A tyrosine on a β-strand sits at the heart of this site on a BLUF domain-containing protein from Sphingobacteriaceae, and the starting nanobody gathers around it.

Target sequence: MYFLIYTSYAKSTNEQMLSVLLVQAREKNKACGITGMLLYVRGTFIQLIEGEQAQVKSLYKVIQRDERHLAPVVLMEGEIAERFFSNWSMGYKSISAEQLASEESYKCLNSPSEENKHEIIQLFRILLNEHANYLPVENSFR

Starting nanobody: QVQLVESGGGLVQPGRSLRLSCAASGYINSTWPMAWYRQAPGKQRELVASISNEGSTYYADSVKGRFTISRDNGKNTVYLQMNSLKPEDTAVYYCNVNGFGYWGQGTQVTVSS

In silico complex, binder last:
């Protein structure tokens, strides 16, 4: 199993464009065995995608050509034993700077490395799967 | 760790020019994209311009033909040349490196007669 995390600059955002993007991504991801999560923060996208390596790399080439964002850059990628988001064709969260500042693992995104890979992945788990009492997050579509 | 410091803001009359600089302290990967955002009071932060590691540029429609982004990889610095400034350009301007990664503290640009 393979994963890839990238960031990019969002050109513009409105709820209509984002809704269309998410529907399209979820349909494609189901067809290709891809799962993951998309974050929107301060006008930037951060996305984790996971699946078979060939499928993940092929999807990233499509992402690089998507005109809805600019200058995508891979923060990290690699092999993983199992999926992190196996029940999510594409999770989504629009998060405030305050929510990110309340999690110390936010700082790990400033200098992604093999040393902090686990911390970055745990941040995604916290933001996506948090329905517990201490960190409310908006549910995303499965 | 990278710290970003924006400079070159100020108060100017309409039609004048300013050059913003964003200097990175610490290690910068030459493959990282760079961008300028701005935020006016009561408005959302918006992307003004970006430059990829390969030198490809993007400009918001509101600034096309007036603003130019450039980078000096040898100095770990990104610039925003702002010509023909308008009152609508009044905002705090923020430098970004590597997408989500690094943000500066911002520099105020005020365009007023």
């Amino acid at each position: 199993m393979y994963f890839l995390i990238y960031t990019s600059y969002a050109k513009s955002t409105n709820e209509q464009m984002l809704s269309v993007l998410l529907v399209q991504a979820r349909e494609k991801n189901k067809a290709c065995g891809i799962t993951g999560m998309l974050l929107y923060v301060r006008g930037t996208f951060i996305q984790l995608i996971e699946g078979e390596q060939a499928q993940v790399k092929s999807l990233y080439k499509v992402i690089q050509r998507d005109e809805r964002h600019l200058a995508p850059v891979v923060l990290m990628e690699g092999e993983i034993a199992e999926r992190f988001f196996s029940n999510w064709s594409m999770g989504y969260k629009s998060i405030s700077a305050e929510q990110l500042a309340s999690e110390e693992s936010y700082k790990c995104l400033n200098s992604p490395s093999e040393e902090n890979k686990h911390e970055i992945i745990q941040l995604f788990r916290i933001l996506l799967n948090e329905h517990a009492n201490y960190l409310p997050v908006e549910n995303s579509f499965r | 760790q990278v710290q970003l410091v924006e400079s070159g803001g100020g108060l100017v009359q309409p039609g004048r020019s300013l050059r913003l600089s964003c200097a990175a302290s610490g290690y910068i990967n030459s493959t990282w994209p760079m961008a300028w955002y701005r935020q006016a009071p009561g408005k959302q932060r918006e992307l003004v311009a970006s430059i990829s590691n390969e030198g490809s540029t993007y400009y918001a429609d509101s600034v096309k033909g007036r603003f130019t982004i450039s980078r000096d990889n040898g100095k770990n610095t990104v610039y925003l040349q702002m010509n023909s400034l308008k009152p609508e350009d009044t905002a705090v301007y923020y430098c970004n490196v590597n997408g989500f990664g690094y943000w500066g503290q911002g520099t105020q640009v005020t365009v007023s007669s």

Every structure here, and every verdict on how an edit affects binding, comes from computation rather than measurement. Residues are numbered sequentially along each chain, with no antibody scheme.

The tyrosine is target Y9, surrounded by the binder's P33, A35, Y37, S50, N96 and G99. Nearby, binder F100 lies against a hydrophobic patch that includes target I46, L100 and L109. Each round edits the incumbent, the best nanobody so far.

## Round 1

Problem: What does E54D+G99A do to the starting design?

Solution: It is predicted to boost binding and becomes the incumbent. In CDR3, A99 keeps glycine's backbone hydrogen bond to target Y9 and adds packing against target T7, S8, Y9 and T44, although binder Y102 loses a hydrogen bond. Position 54 in CDR2 makes no lasting contact either way, so the new methyl group is the likelier cause.

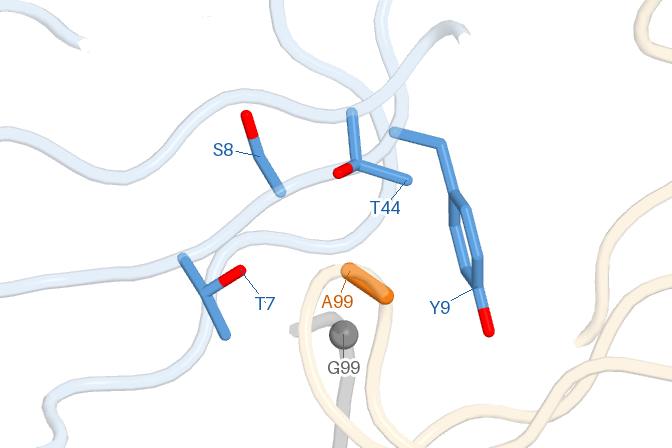
G99A beside target T7, S8, Y9 and T44, with the old side chain gray, the new one orange and target residues blue. Only one of the repeated predictions is pictured each time, with dashes for its possible hydrogen bonds; the text follows the consensus of the predictions, so the two can differ.

## Round 2

Problem: How does N96I+Y102S, both in CDR3, fare?

Solution: It comes out far behind in the prediction. Isoleucine still touches target Y9 but cannot make asparagine's hydrogen bond, and serine loses tyrosine's contact with target N110. The binder shifts, and its A99 also loses the bond to Y9.

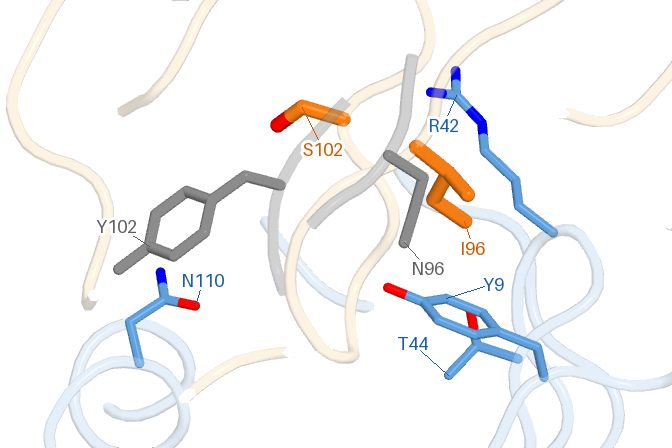
N96I+Y102S with target Y9, R42, T44 and N110.

## Round 3

Problem: What follows from S56K+F100I?

Solution: The pair is predicted to be tolerated, with binding about level, so the incumbent stays. Position 56 in CDR2 remains without steady contact. Isoleucine keeps the packing on target I46 and L109 while giving up target L100 and a backbone hydrogen bond to target T7. An aromatic ring appears dispensable here.

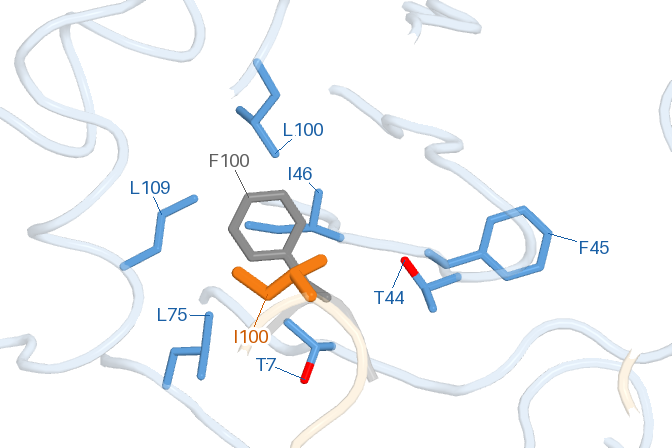
F100I among target T7, I46, L100 and L109.

## Round 4

Problem: Does M34L+Y102H alter binding?

Solution: Predicted affinity decreases sharply. Position 34 in CDR1 only grazes target Y9 before and after. Histidine loses most of tyrosine's contact with target N110, and binder A99 slips off target S8. These modest changes do not explain so large a drop.

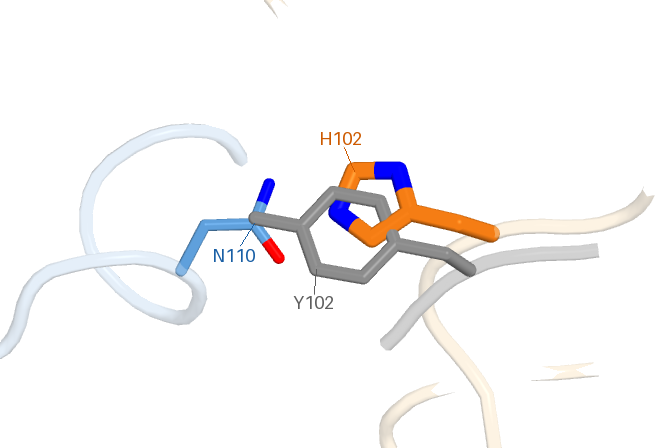
Y102H beside target N110.

## Round 5

Problem: What happens with M34K+F100I+G101F?

Solution: The predicted effect is positive, and all three edits carry forward. Where glycine merely brushed target N110, F101 spreads its ring across target L75, Y106, L109 and N110. The smaller I100 rests on target T7 and I46, and K34 makes a backbone hydrogen bond to target Y9, while binder Y102 stops packing against N110. Covering more hydrophobic surface with F101 plausibly helps, though no edit is tested alone.

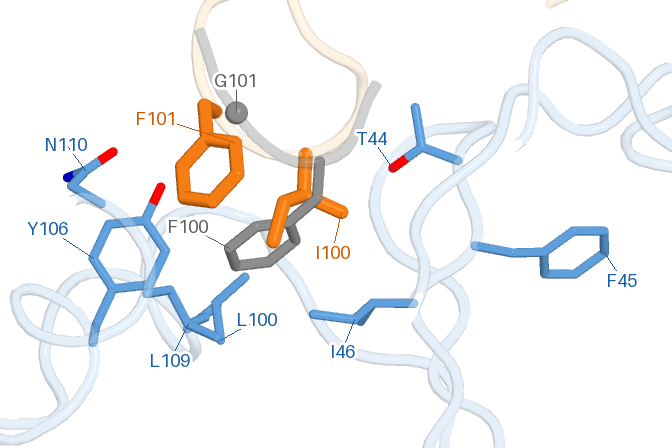
F100I+G101F with target I46, L100, Y106, L109 and N110.

## Round 6

Problem: How do two threonines, I100T+Y102T, affect the design?

Solution: They are predicted to diminish binding. T100 leaves target T7 and I46, and T102 loses the hydrogen bond that tyrosine now makes to target N110. Binder F101 trades target L75 and N110 for I46. New backbone bonds to target Y9 appear, but threonine may be too small and polar to replace isoleucine.

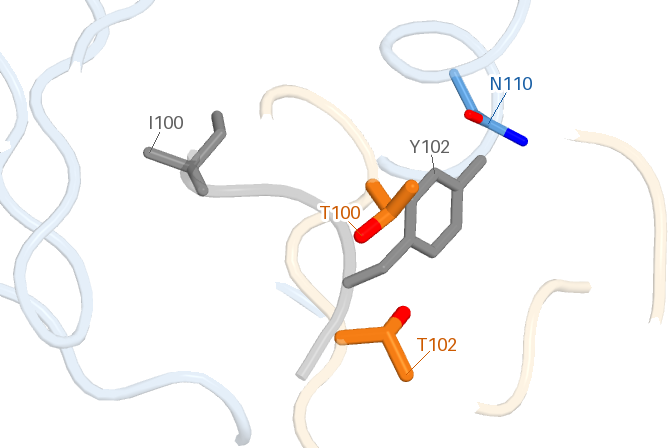
I100T+Y102T near target N110, with the old binder laid onto the new pose.

## Round 7

Problem: What comes of P33Y+Y58V+I100P, one edit in each CDR?

Solution: The set is predicted to be severely damaging, and no reliable complex emerges. In the incumbent, P33 fits against target Y9, A71 and V73, Y58 covers target K11 and L70, and I100 meets target T7 and I46. All three contact points change together, so the loss cannot be apportioned.

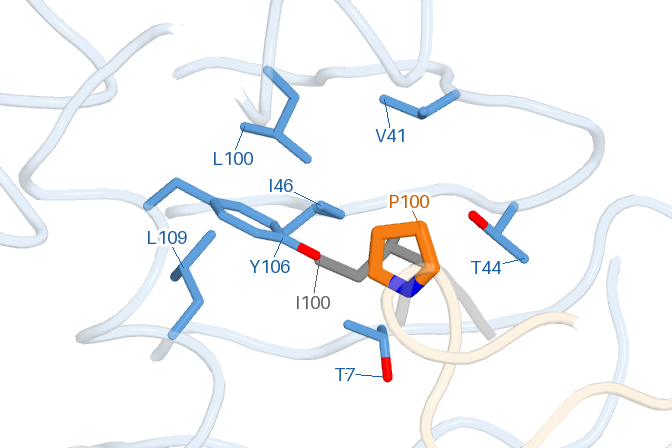
I100P with target T7, V41, I46 and L109.

## Round 8

Problem: Where does S52T+N98H leave the design?

Solution: It comes out ahead in the prediction and takes over as incumbent. T52 in CDR2 touches target A71, as serine did. In CDR3, N98 hardly reached target Y9, whereas histidine lays its ring against target V73. That added packing may account for the gain, but the two edits are not separated.

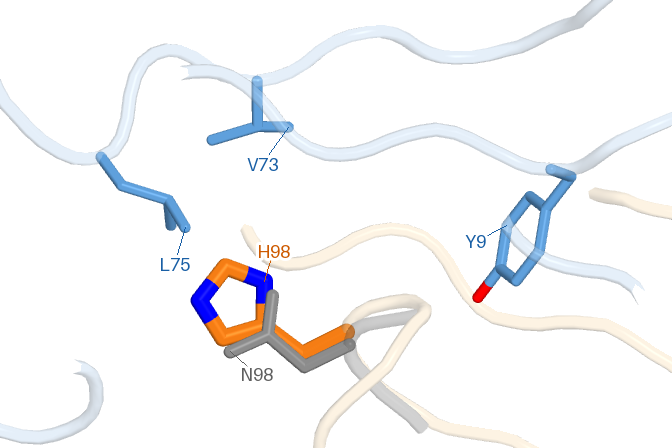
N98H beside target Y9, V73 and L75.

## Round 9

Problem: What is the effect of V97I+I100K?

Solution: The predicted effect is strongly negative, with no trustworthy pose to inspect. V97 had little contact with the target, while I100 lay on target T7 and I46. Placing a charge against that largely nonpolar surface is a likely cost, though a bulkier residue 97 could also disturb CDR3.

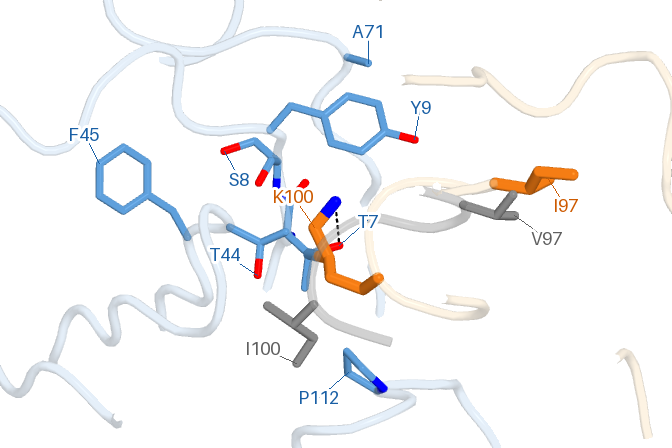
V97I+I100K with target T7, S8, Y9 and T44.

## Round 10

Problem: How does A35M+I100Y compare with the incumbent?

Solution: It falls far behind in the prediction. Tyrosine reaches target V41, I46, L100 and L109, much as the original phenylalanine did, and M35 still touches target Y9. However, binder P33 loses its backbone bond to Y9, and binder Y37 loses its hold on target G43. The longer methionine may wedge this part of the interface open.

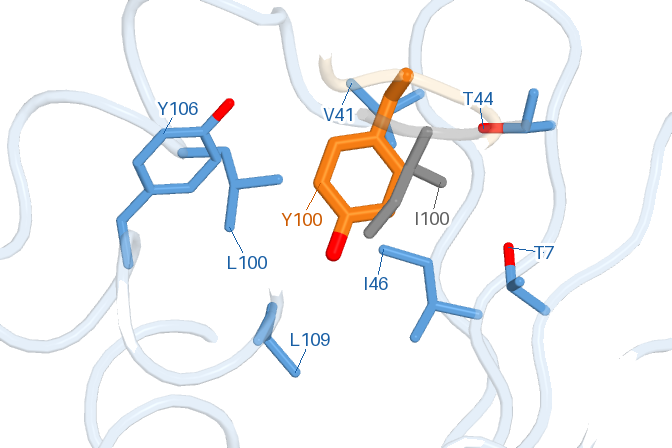
I100Y among target V41, I46, L100 and L109.

## Round 11

Problem: What does K34M+A99P bring?

Solution: Predicted affinity decreases steeply. Residue 34 scarcely meets the target in either model. Proline has no backbone NH to donate, and it exchanges alanine's hydrogen bond to target Y9 and close packing for a contact with target V73. Binder T52 and F101 also lose contacts, suggesting a disturbance beyond the edit itself.

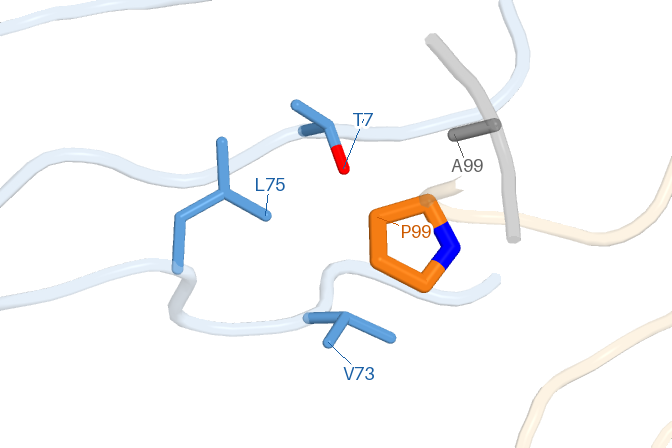
A99P near target T7, V73 and L75, with the old binder laid onto the new pose.

## Round 12

Problem: How does the interface respond to S50D+A99H+Y102F?

Solution: These edits are predicted to diminish binding greatly, leaving no dependable pose. S50 and A99 both sat against target Y9, so a charge at one and a large ring at the other may be hard to accommodate. Y102 only skims target N110 in the incumbent, making its edit a weaker suspect.

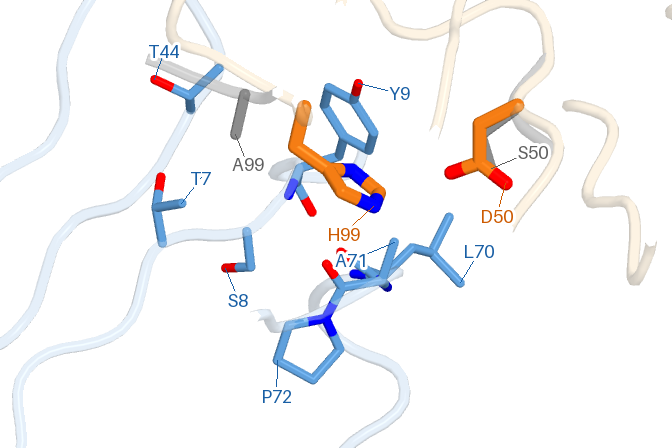
S50D+A99H with target T7, Y9, T44 and L70, the variant laid onto the earlier design's pose.

## Round 13

Problem: What about A35L+A99S+F101Y?

Solution: The combination is predicted to be highly damaging, and the binder cannot be placed with confidence. Leucine adds bulk where A35 met target Y9. The other edits add hydroxyls where A99 fitted against the target strand and F101 covered target L75 and L109. Crowding or buried polar groups could be responsible.

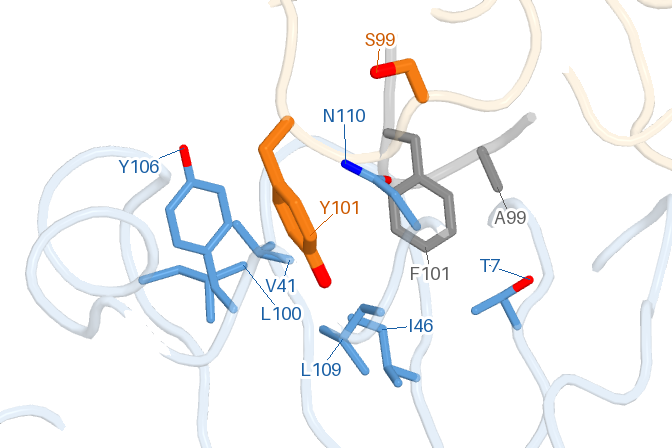
A99S+F101Y with target T7, I46, L109 and N110.

## Round 14

Problem: Which way does Y58D+H98W move binding?

Solution: Predicted affinity decreases. Aspartate keeps contact with target L70 but loses target K11, despite their opposite charges. Tryptophan lies on target L75 and N110 instead of V73. Either the missing tyrosine ring or the relocated packing could explain the decline.

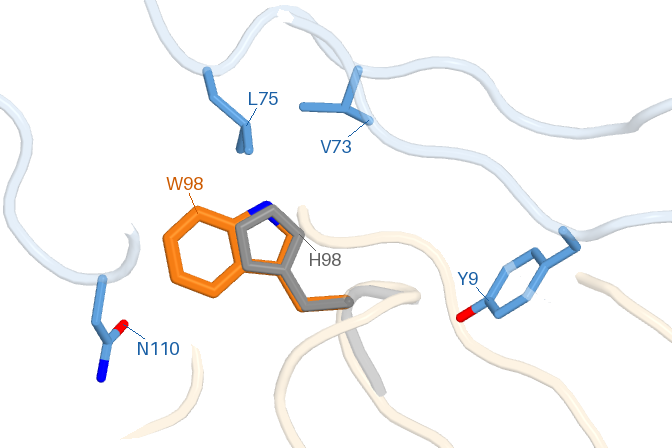
H98W with target Y9, V73, L75 and N110.

## Round 15

Problem: What results from Y58I+F101H?

Solution: The pair comes out far behind in the prediction, without a credible pose. Isoleucine removes the ring that covered target K11 and L70, and histidine offers a smaller, more polar ring where phenylalanine met target L75 and L109. Poorer hydrophobic packing is a reasonable inference.

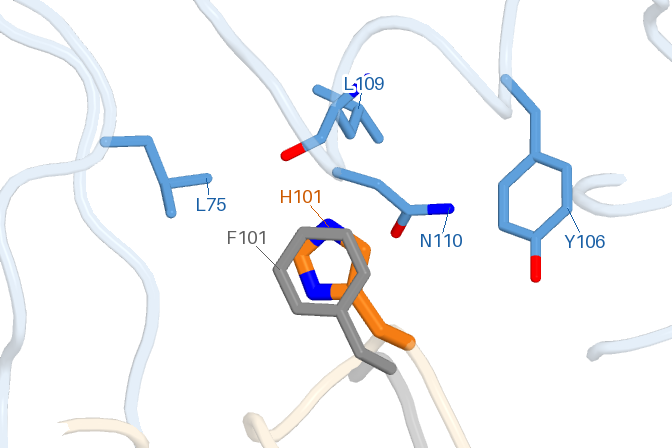
F101H beside target L75, Y106, L109 and N110.

## The resulting design

The best design is the incumbent from round 8, carrying M34K+S52T+E54D+N98H+G99A+F100I+G101F. It comes out far ahead of the start in the prediction, and its interface is modelled with confidence.

Final nanobody: QVQLVESGGGLVQPGRSLRLSCAASGYINSTWPKAWYRQAPGKQRELVASITNDGSTYYADSVKGRFTISRDNGKNTVYLQMNSLKPEDTAVYYCNVHAIFYWGQGTQVTVSS

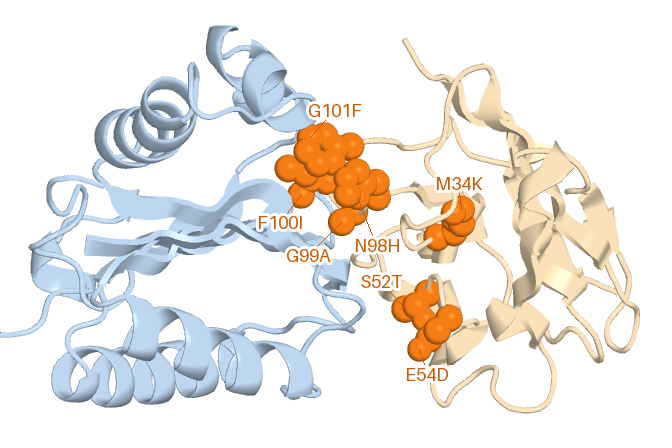
The whole final complex, with the target pale blue, the binder pale orange and side chains that differ from the start as orange spheres.

## What this target wants

The predictions favor a close fit around target Y9: compact binder residues at P33, A35, S50 and A99, a hydrogen-bonding N96, and Y37 linking Y9 to target G43. They also favor hydrophobic side chains in CDR3, with I100 on target I46 and F101 across target L75 and L109. Around these, the preferred design places the ring of Y58 on target K11 and L70, and that of H98 on target V73.

Because the edits come in groups, the cautions are inferences. The predictions argue against bulk or charge beside target Y9, proline at binder 99 or 100, polar replacements at binder 100 or 101, and shrinking binder Y58 or Y102.